Substitutions in a nanobody directed at a Kingella kingae SPOR domain protein

The surface covered by the nanobody (VHH) lies on a SPOR domain-containing protein from Kingella kingae. It takes in exposed β-strands, one side of a helix and the nearby loops, and it mixes hydrophobic, polar and charged side chains.

Target sequence: MKKFALGLLVLAMSQVTLAANSTTATHQVRVQMGAYQNQAGAQQQVASAALLGVRAQIQQITTAQGVVMYRVRSEPMTRAQAETAIKRLQQEKIEAFITNQ

Starting nanobody sequence: AVQLQASGGGFVQPGGSLRLSCAASGFTFSSYAMGWFRQAPGKEREFVSAIGRSDDFTYYADSVKGRFTISRDNSKNTVYLQMNSLRAEDTATYYCARSKPSYIAYIDNPDEYWVWGQGTQVTVSS

Folding the sequences together gives this model.
């Protein structure tokens, strides 16, 4: 997203004038699909989501008790897209929820 | 009748700990997501934490991440909130809530919760 090409470019805001590259838009949300104690479980959830058309990422987090977990969240999407995704995920018995965080 | 009974509040010094409990009755507890919300005088009710149908799906407001832990025991129909490293800003009435049935889009939105407990007061004296 950051380019050093020659002076062409961008302007952060401009993309609101341009394109959303580095921050979440005010009305975008994510679908959270759980947190796993091992990376393999999180990777399987990412793969399951991808089969249902949901692109997801793994983020390493630490709980209040000091446990390292691997949290699975979608890329940002519109609220309408997230609601559609949640219905598909829940039909396949994948627990998931929309979050603004 | 569907009921939620929150307990475990009290007075605590900053840096202290409390554990809240919310006992549920009158419904199939394991079929619902559960949440904790809080409200200080003069403020809007705010999301604290939620747990999905299983312990693997927990959610926290940024203000409590790293300090609070939500858990549930389906055999006791109870959801818990362990609150550590308490601060004066955590002073509020804490409410537990049960989600609406089946479809839940927004785990941190109070409108997704259809049953509410009476609340338990937490006071952190500075």
């Amino acid at each position: 997203m950051k380019k050093f090409a020659l002076g062409l470019l961008v302007l952060a805001m401009s993309q609101v004038t341009l394109a959303a590259n580095s921050t979440t838009a005010t009305h975008q949300v994510r679908v959270q699909m759980g947190a796993y104690q091992n990376q393999a479980g999180a990777q399987q959830q990412v793969a399951s989501a991808a089969l249902l058309g949901v692109r997801a990422q793994i983020q390493q987090i630490t709980t209040a008790q000091g446990v390292v977990m691997y949290r699975v969240r979608s890329e940002p999407m519109t609220r309408a897209q997230a609601e559609t995704a949640i219905k598909r995920l829940q039909q396949e018995k994948i627990e998931a929820f929309i979050t603004n965080q | 009748a569907v009921q939620l009974q929150a307990s475990g509040g009290g007075f605590v010094q900053p840096g202290g700990s409390l554990r809240l409990s919310c006992a549920a009755s009158g419904f199939t507890f394991s079929s619902y997501a559960m949440g904790w919300f809080r409200q200080a005088p003069g403020k809007e009710r705010e999301f604290v934490s939620a747990i999905g149908r299983s312990d693997d799906f927990t959610y926290y407001a940024d203000s409590v991440k790293g300090r609070f832990t939500i858990s549930r025991d389906n055999s006791k129909n109870t959801v818990y909130l362990q609150m550590n490293s308490l601060r004066a800003e955590d002073t509020a009435t804490y409410y537990c809530a049960r989600s609406k049935p089946s479809y839940i889009a927004y785990i941190d939105n109070p409108d997704e919760y259809w049953v509410w407990g009476q609340g338990t007061q937490v006071t952190v004296s500075s």

Residues are numbered sequentially along each chain, without an antibody numbering scheme. All structures and outcomes come from computation, and none is an experimental measurement. Each step alters the running best and is compared with it.

1. F57S, in CDR2, ranks lower than the starting design. Neither version can be placed reliably on the target, so there are no contacts to explain the difference. The starting design remains the running best.

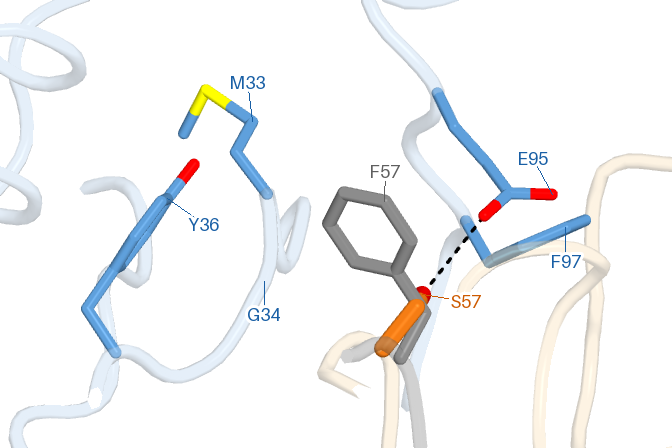
F57S near target Gly34, Glu95 and Phe97, with the old side chain in gray, the new one in orange and target residues in blue. These views use one predicted model apiece and draw its polar contacts as dashes; the text goes by what most predictions agree on, which may be fewer bonds.

2. F57N, at the same position, is predicted to boost binding. The nanobody now takes a well-defined position, with Asn57 lying against target Gly34 and hydrogen bonding to its backbone and to target Glu95. Glycine leaves a strand's backbone accessible, and a short amide that can both donate and accept hydrogen bonds plausibly suits that spot, whereas serine may be too short. Asn57 is carried forward.

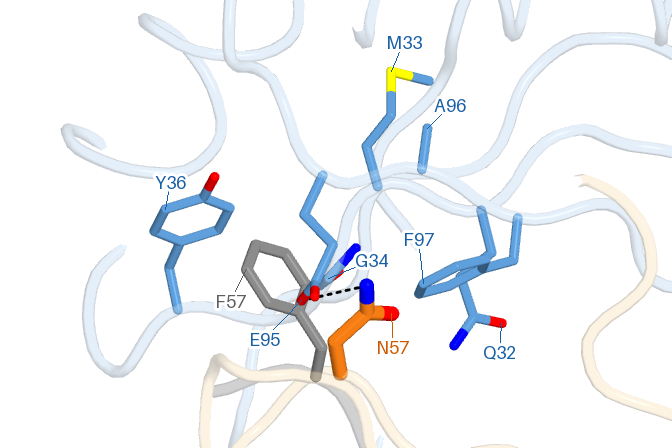
F57N among target Gln32, Gly34, Glu95 and Phe97.

3. Y59I in CDR2 and I104V in CDR3 are together expected to enhance affinity. Ile59 keeps the tyrosine's packing against target Gln32 and Phe97, but gives up contact with Thr99 and a hydrogen bond to the Gln32 backbone. Ile104 rests on target Phe97 and bonds through its backbone to target Gln90, while Val104 only grazes target Ala96 and Phe97. Elsewhere, binder Ala105 reaches target Ile86, binder Asn57 loses its bond to target Glu95, and binder Tyr103 leaves target Lys87. The gain is hard to read from these mostly lost contacts and cannot be assigned to either substitution. Both are kept.

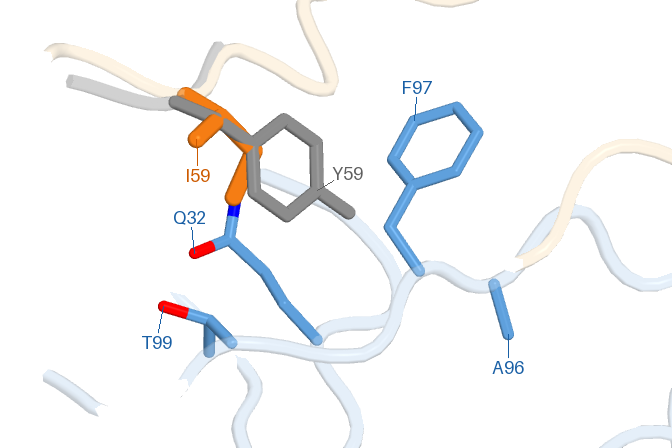
Y59I beside target Gln32, Phe97 and Thr99.

4. N57F is predicted to be highly damaging. In the running best, Asn57 hydrogen bonds to target Gln32 and the Gly34 backbone. The phenyl ring touches target Met33, Gly34 and Glu95 but can make neither bond, which probably explains the loss. CDR3 also shifts, with Tyr103 regaining target Lys87, the Val104 backbone bonding to target Gln90, and Ala105 leaving target Ile86. Asn57 stays.

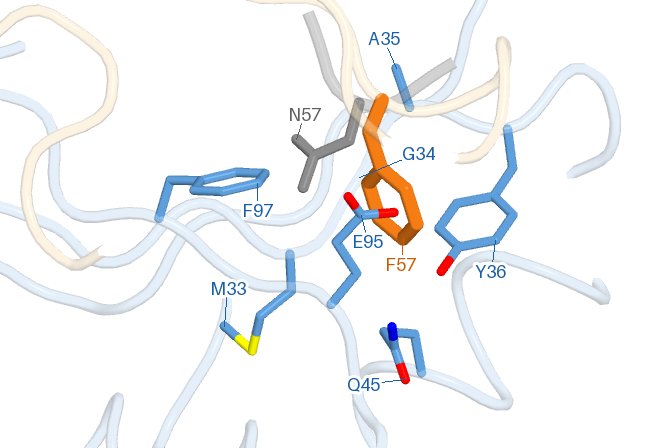
N57F near target Met33, Gly34, Glu95 and Phe97.

5. A105P, in CDR3, is predicted to be tolerated, with essentially no change in rank. Both residues contact target Ile86 and form a main-chain hydrogen bond with the backbone of target Ile98. The proline ring adds packing against Ile98 without evident benefit, and the running best keeps Ala105.

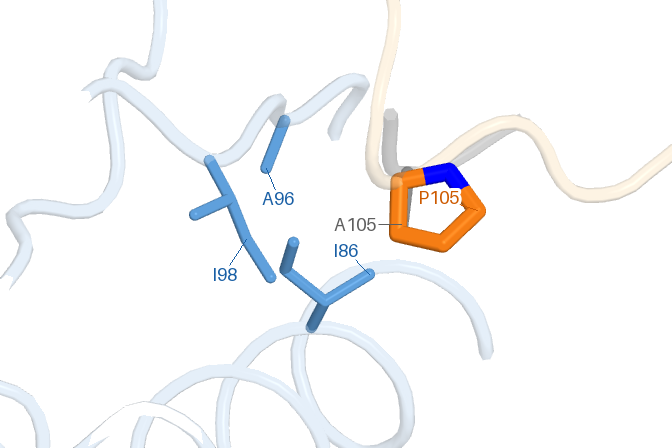
A105P beside target Ile86, Ala96 and Ile98.

6. I107F, also in CDR3, is expected to reduce affinity. Either side chain lies against target Phe97, so the contacts do not explain the result. A larger, flat ring may fit the available space less well than isoleucine, which is retained.

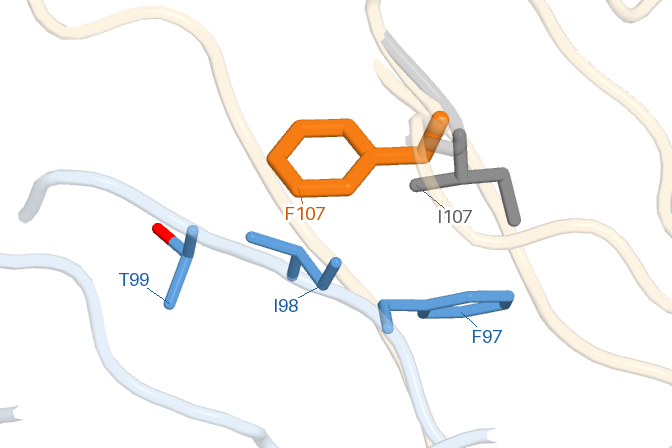
I107F near target Phe97, Ile98 and Thr99, with the old binder laid onto the new pose.

7. G52R, in CDR2, ranks far lower. Gly52 makes only glancing contact with target Glu95 and Phe97, and with arginine the model finds no reliable arrangement of the complex. Although a positive charge could in principle pair with that glutamate, there is probably too little room for a long side chain. The substitution is dropped.

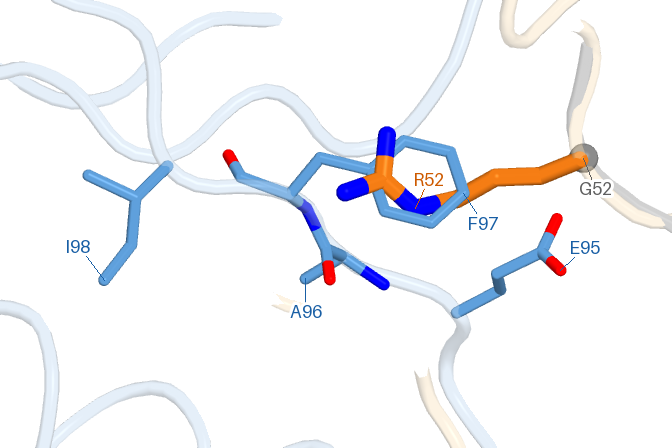
G52R near target Glu95 and Phe97, with the variant laid onto the earlier design's pose.

8. Y103F, in CDR3, is predicted to boost binding greatly. Tyr103 contacts only Gln90 on the target helix, whereas Phe103 also reaches target Lys93 and Glu95 in the following loop. Removing the hydroxyl may let the ring settle against the aliphatic parts of these side chains without the cost of burying a polar group. This variant becomes the running best.

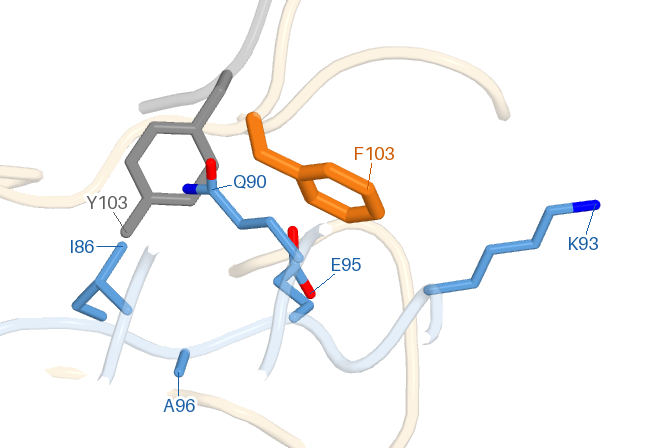
Y103F among target Gln90, Lys93 and Glu95.

9. A33I in CDR1, combined with F103Y, ranks far lower. Ala33 just brushes target Glu95, while Ile33 sits against target Phe97. Tyr103 keeps target Gln90 but exchanges Lys93 and Glu95 for Ile86. New hydrogen bonds link binder Thr69 to target Gln65 and the binder Val104 backbone to target Gln90. Undoing step 8 could account for the decline, so the effect of Ile33 itself is unresolved. Neither substitution is kept.

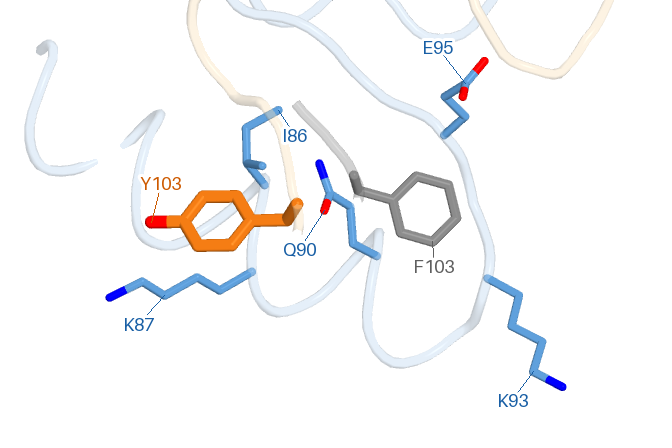
F103Y near target Ile86, Gln90, Lys93 and Glu95.

10. Pairing N57Y with F103H is expected to reduce affinity sharply. In the running best, Asn57 hydrogen bonds to target Gln32 and the backbones of Gly34 and Glu95, while Phe103 lies against target Gln90, Lys93 and Glu95. The variant has no dependable placement. Tyrosine may be too bulky for the first site and histidine too polar for the second, but their effects cannot be separated. Both are discarded.

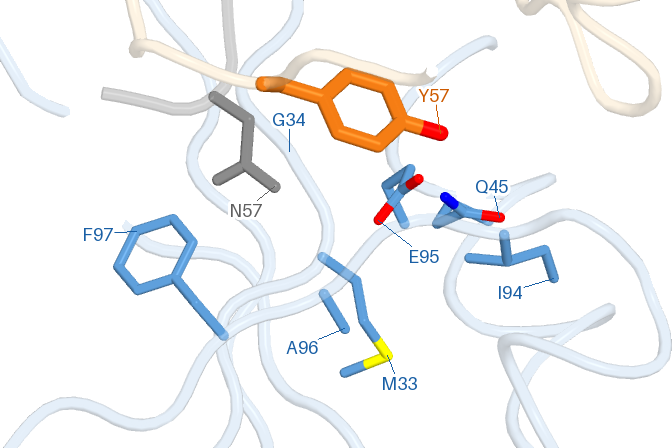
N57Y near target Met33, Gly34, Glu95 and Phe97.

11. R53N, in CDR2, is predicted to diminish binding. Arg53 lies along target Glu95 and forms a salt bridge with it, whereas the shorter, neutral asparagine preserves only the hydrogen bond from its backbone. Binder Asp56 also loses target Met69, and binder Phe103 loses target Lys93 and Glu95. The charge pair therefore appears useful and may also steady neighbouring contacts. Arg53 is retained.

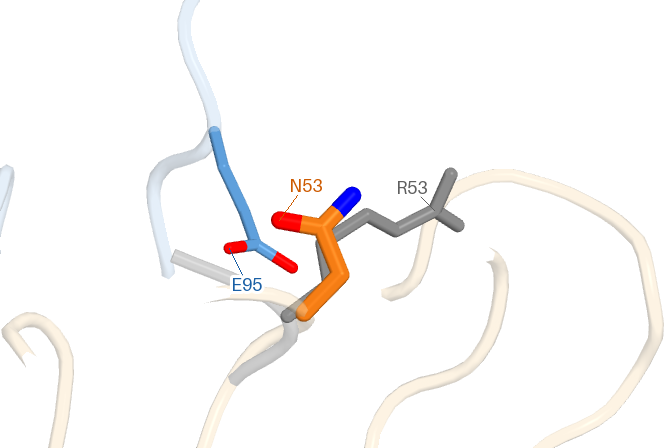
R53N beside target Glu95.

12. A105I ranks lower than the running best. Isoleucine, like alanine, contacts target Ile86 and Ile98 and keeps the main-chain bond to Ile98, so the contacts give no clear cause. Since proline is tolerated here, the difficulty may be the bulk of a β-branched side chain where the two backbones meet. Ala105 stays.

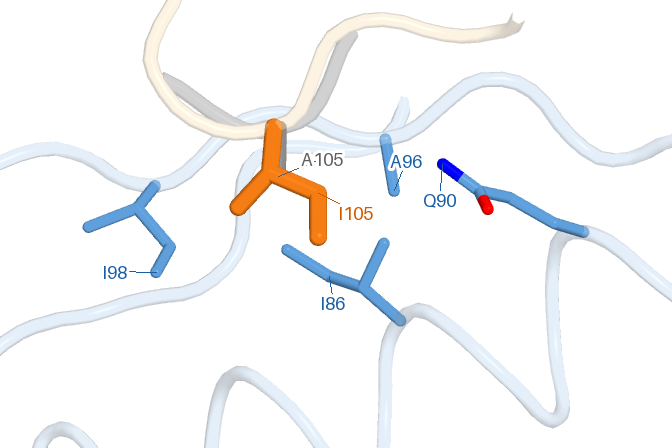
A105I near target Ile86, Gln90 and Ile98.

13. Y106I, in CDR3, is predicted to be strongly damaging. Tyr106 spans the target's strand and helix, resting on Ile98 and Arg79 and hydrogen bonding to Glu83. Isoleucine keeps only the Ile98 contact, presumably because it lacks both the reach and the hydroxyl. Packing is also lost between binder Arg53 and target Glu95, and between binder Phe103 and target Lys93. Binder Lys65 moves away from the like charge of target Arg73, but any relief is insufficient, and Tyr106 is retained.

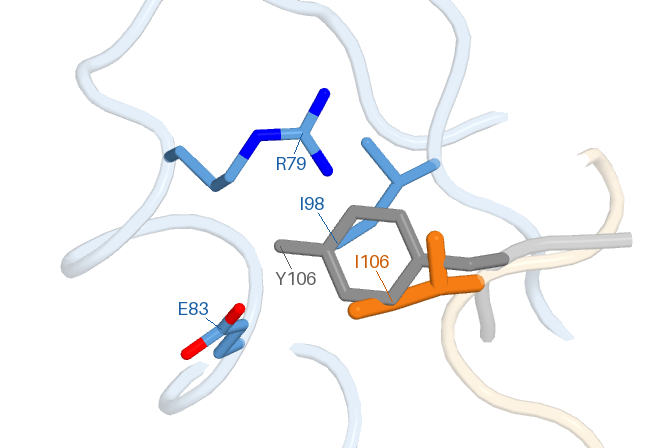
Y106I among target Arg79, Glu83 and Ile98.

14. N57E is predicted to diminish binding severely. The complex, in which Asn57 bonds to target Gln32, Gly34 and Glu95, can no longer be modelled with confidence. Glutamate is longer, cannot donate hydrogen bonds from its charged side chain, and would bring a negative charge near target Glu95. Any of these could contribute. The running best is unchanged.

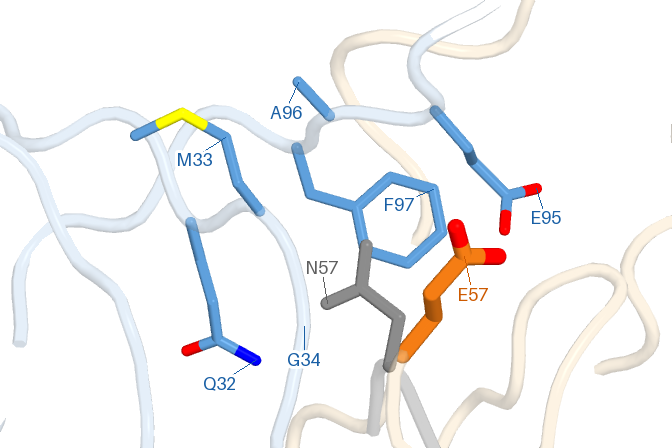
N57E near target Gln32, Gly34 and Glu95, with the variant laid onto the earlier design's pose.

15. F103Y and A105G together rank far lower. Tyr103 trades the phenylalanine's packing for contact with target Phe97 and a backbone hydrogen bond to target Gln90. Gly105 keeps the main-chain bond to target Ile98 but has no methyl group to set against Ile86 and Ile98. In CDR2, Ser54 loses its backbone bond to target Glu95, and Asp56 leaves target Ala35. Step 8 already disfavors Tyr103, so an added cost from glycine is plausible but unproven. Neither is carried forward.

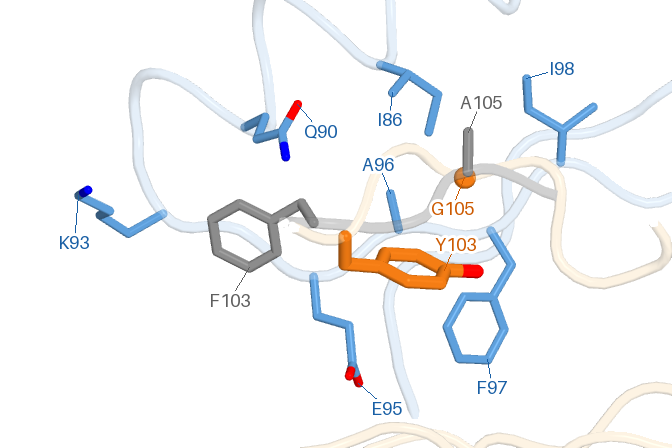
F103Y and A105G near target Ile86, Gln90, Phe97 and Ile98.

16. I107L is expected to reduce affinity substantially. Leucine contacts target Phe97 just as isoleucine does, leaving the large drop unexplained by contacts. Taken with step 6, the result suggests that side-chain shape matters here as well as hydrophobicity. Ile107 stays.

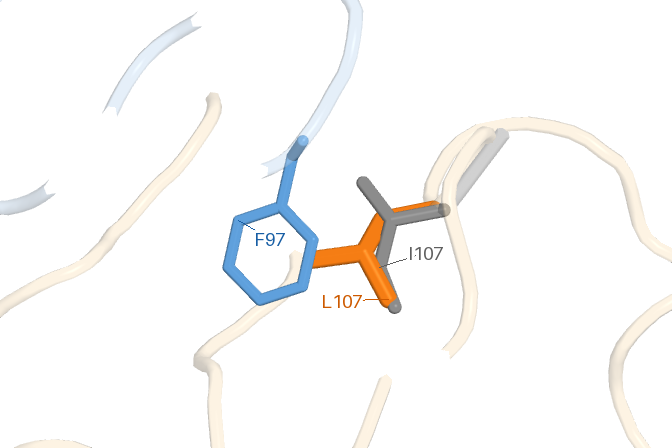
I107L beside target Phe97.

The best design overall is that of step 8, which carries F57N, Y59I, Y103F and I104V. It ranks far higher than the starting design, and its interface is predicted with confidence.

Final nanobody sequence: AVQLQASGGGFVQPGGSLRLSCAASGFTFSSYAMGWFRQAPGKEREFVSAIGRSDDNTIYADSVKGRFTISRDNSKNTVYLQMNSLRAEDTATYYCARSKPSFVAYIDNPDEYWVWGQGTQVTVSS

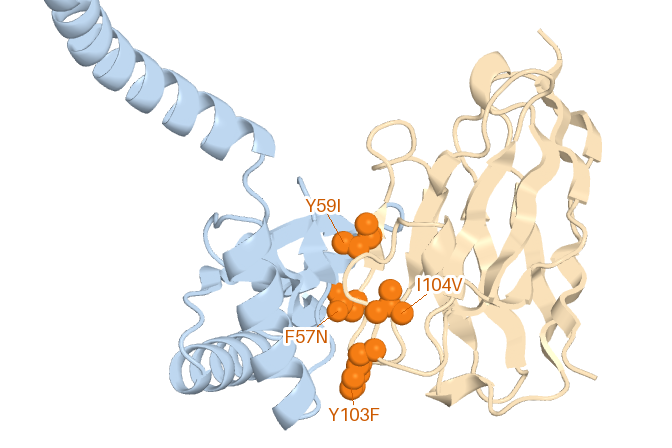
The whole final complex, with the target in pale blue, the binder in pale orange and the side chains that differ from the start as orange spheres.

The predictions favor a binder whose CDR2 and CDR3 converge on target Glu95, Phe97 and Ile98. In CDR2, they favor a short, neutral amide at position 57 to bond with target Gln32 and the Gly34 and Glu95 backbones, and arginine at 53 to pair with Glu95. Glycine at 52 probably leaves room for this close approach. Ile59 and Val104 are supported only as a pair.

In CDR3, the predictions favor phenylalanine at 103 against target Gln90, Lys93 and Glu95, and a compact alanine or proline at 105 beside target Ile86 and Ile98. They also favor tyrosine at 106 to reach target Arg79 and Glu83, and isoleucine at 107 on target Phe97.

The binder residues predicted to be worth avoiding are arginine at 52, asparagine at 53, and phenylalanine, serine or glutamate at 57. The same holds for tyrosine at 103, isoleucine at 105 or 106, and leucine or phenylalanine at 107, even though several of these preserve the same packing partners.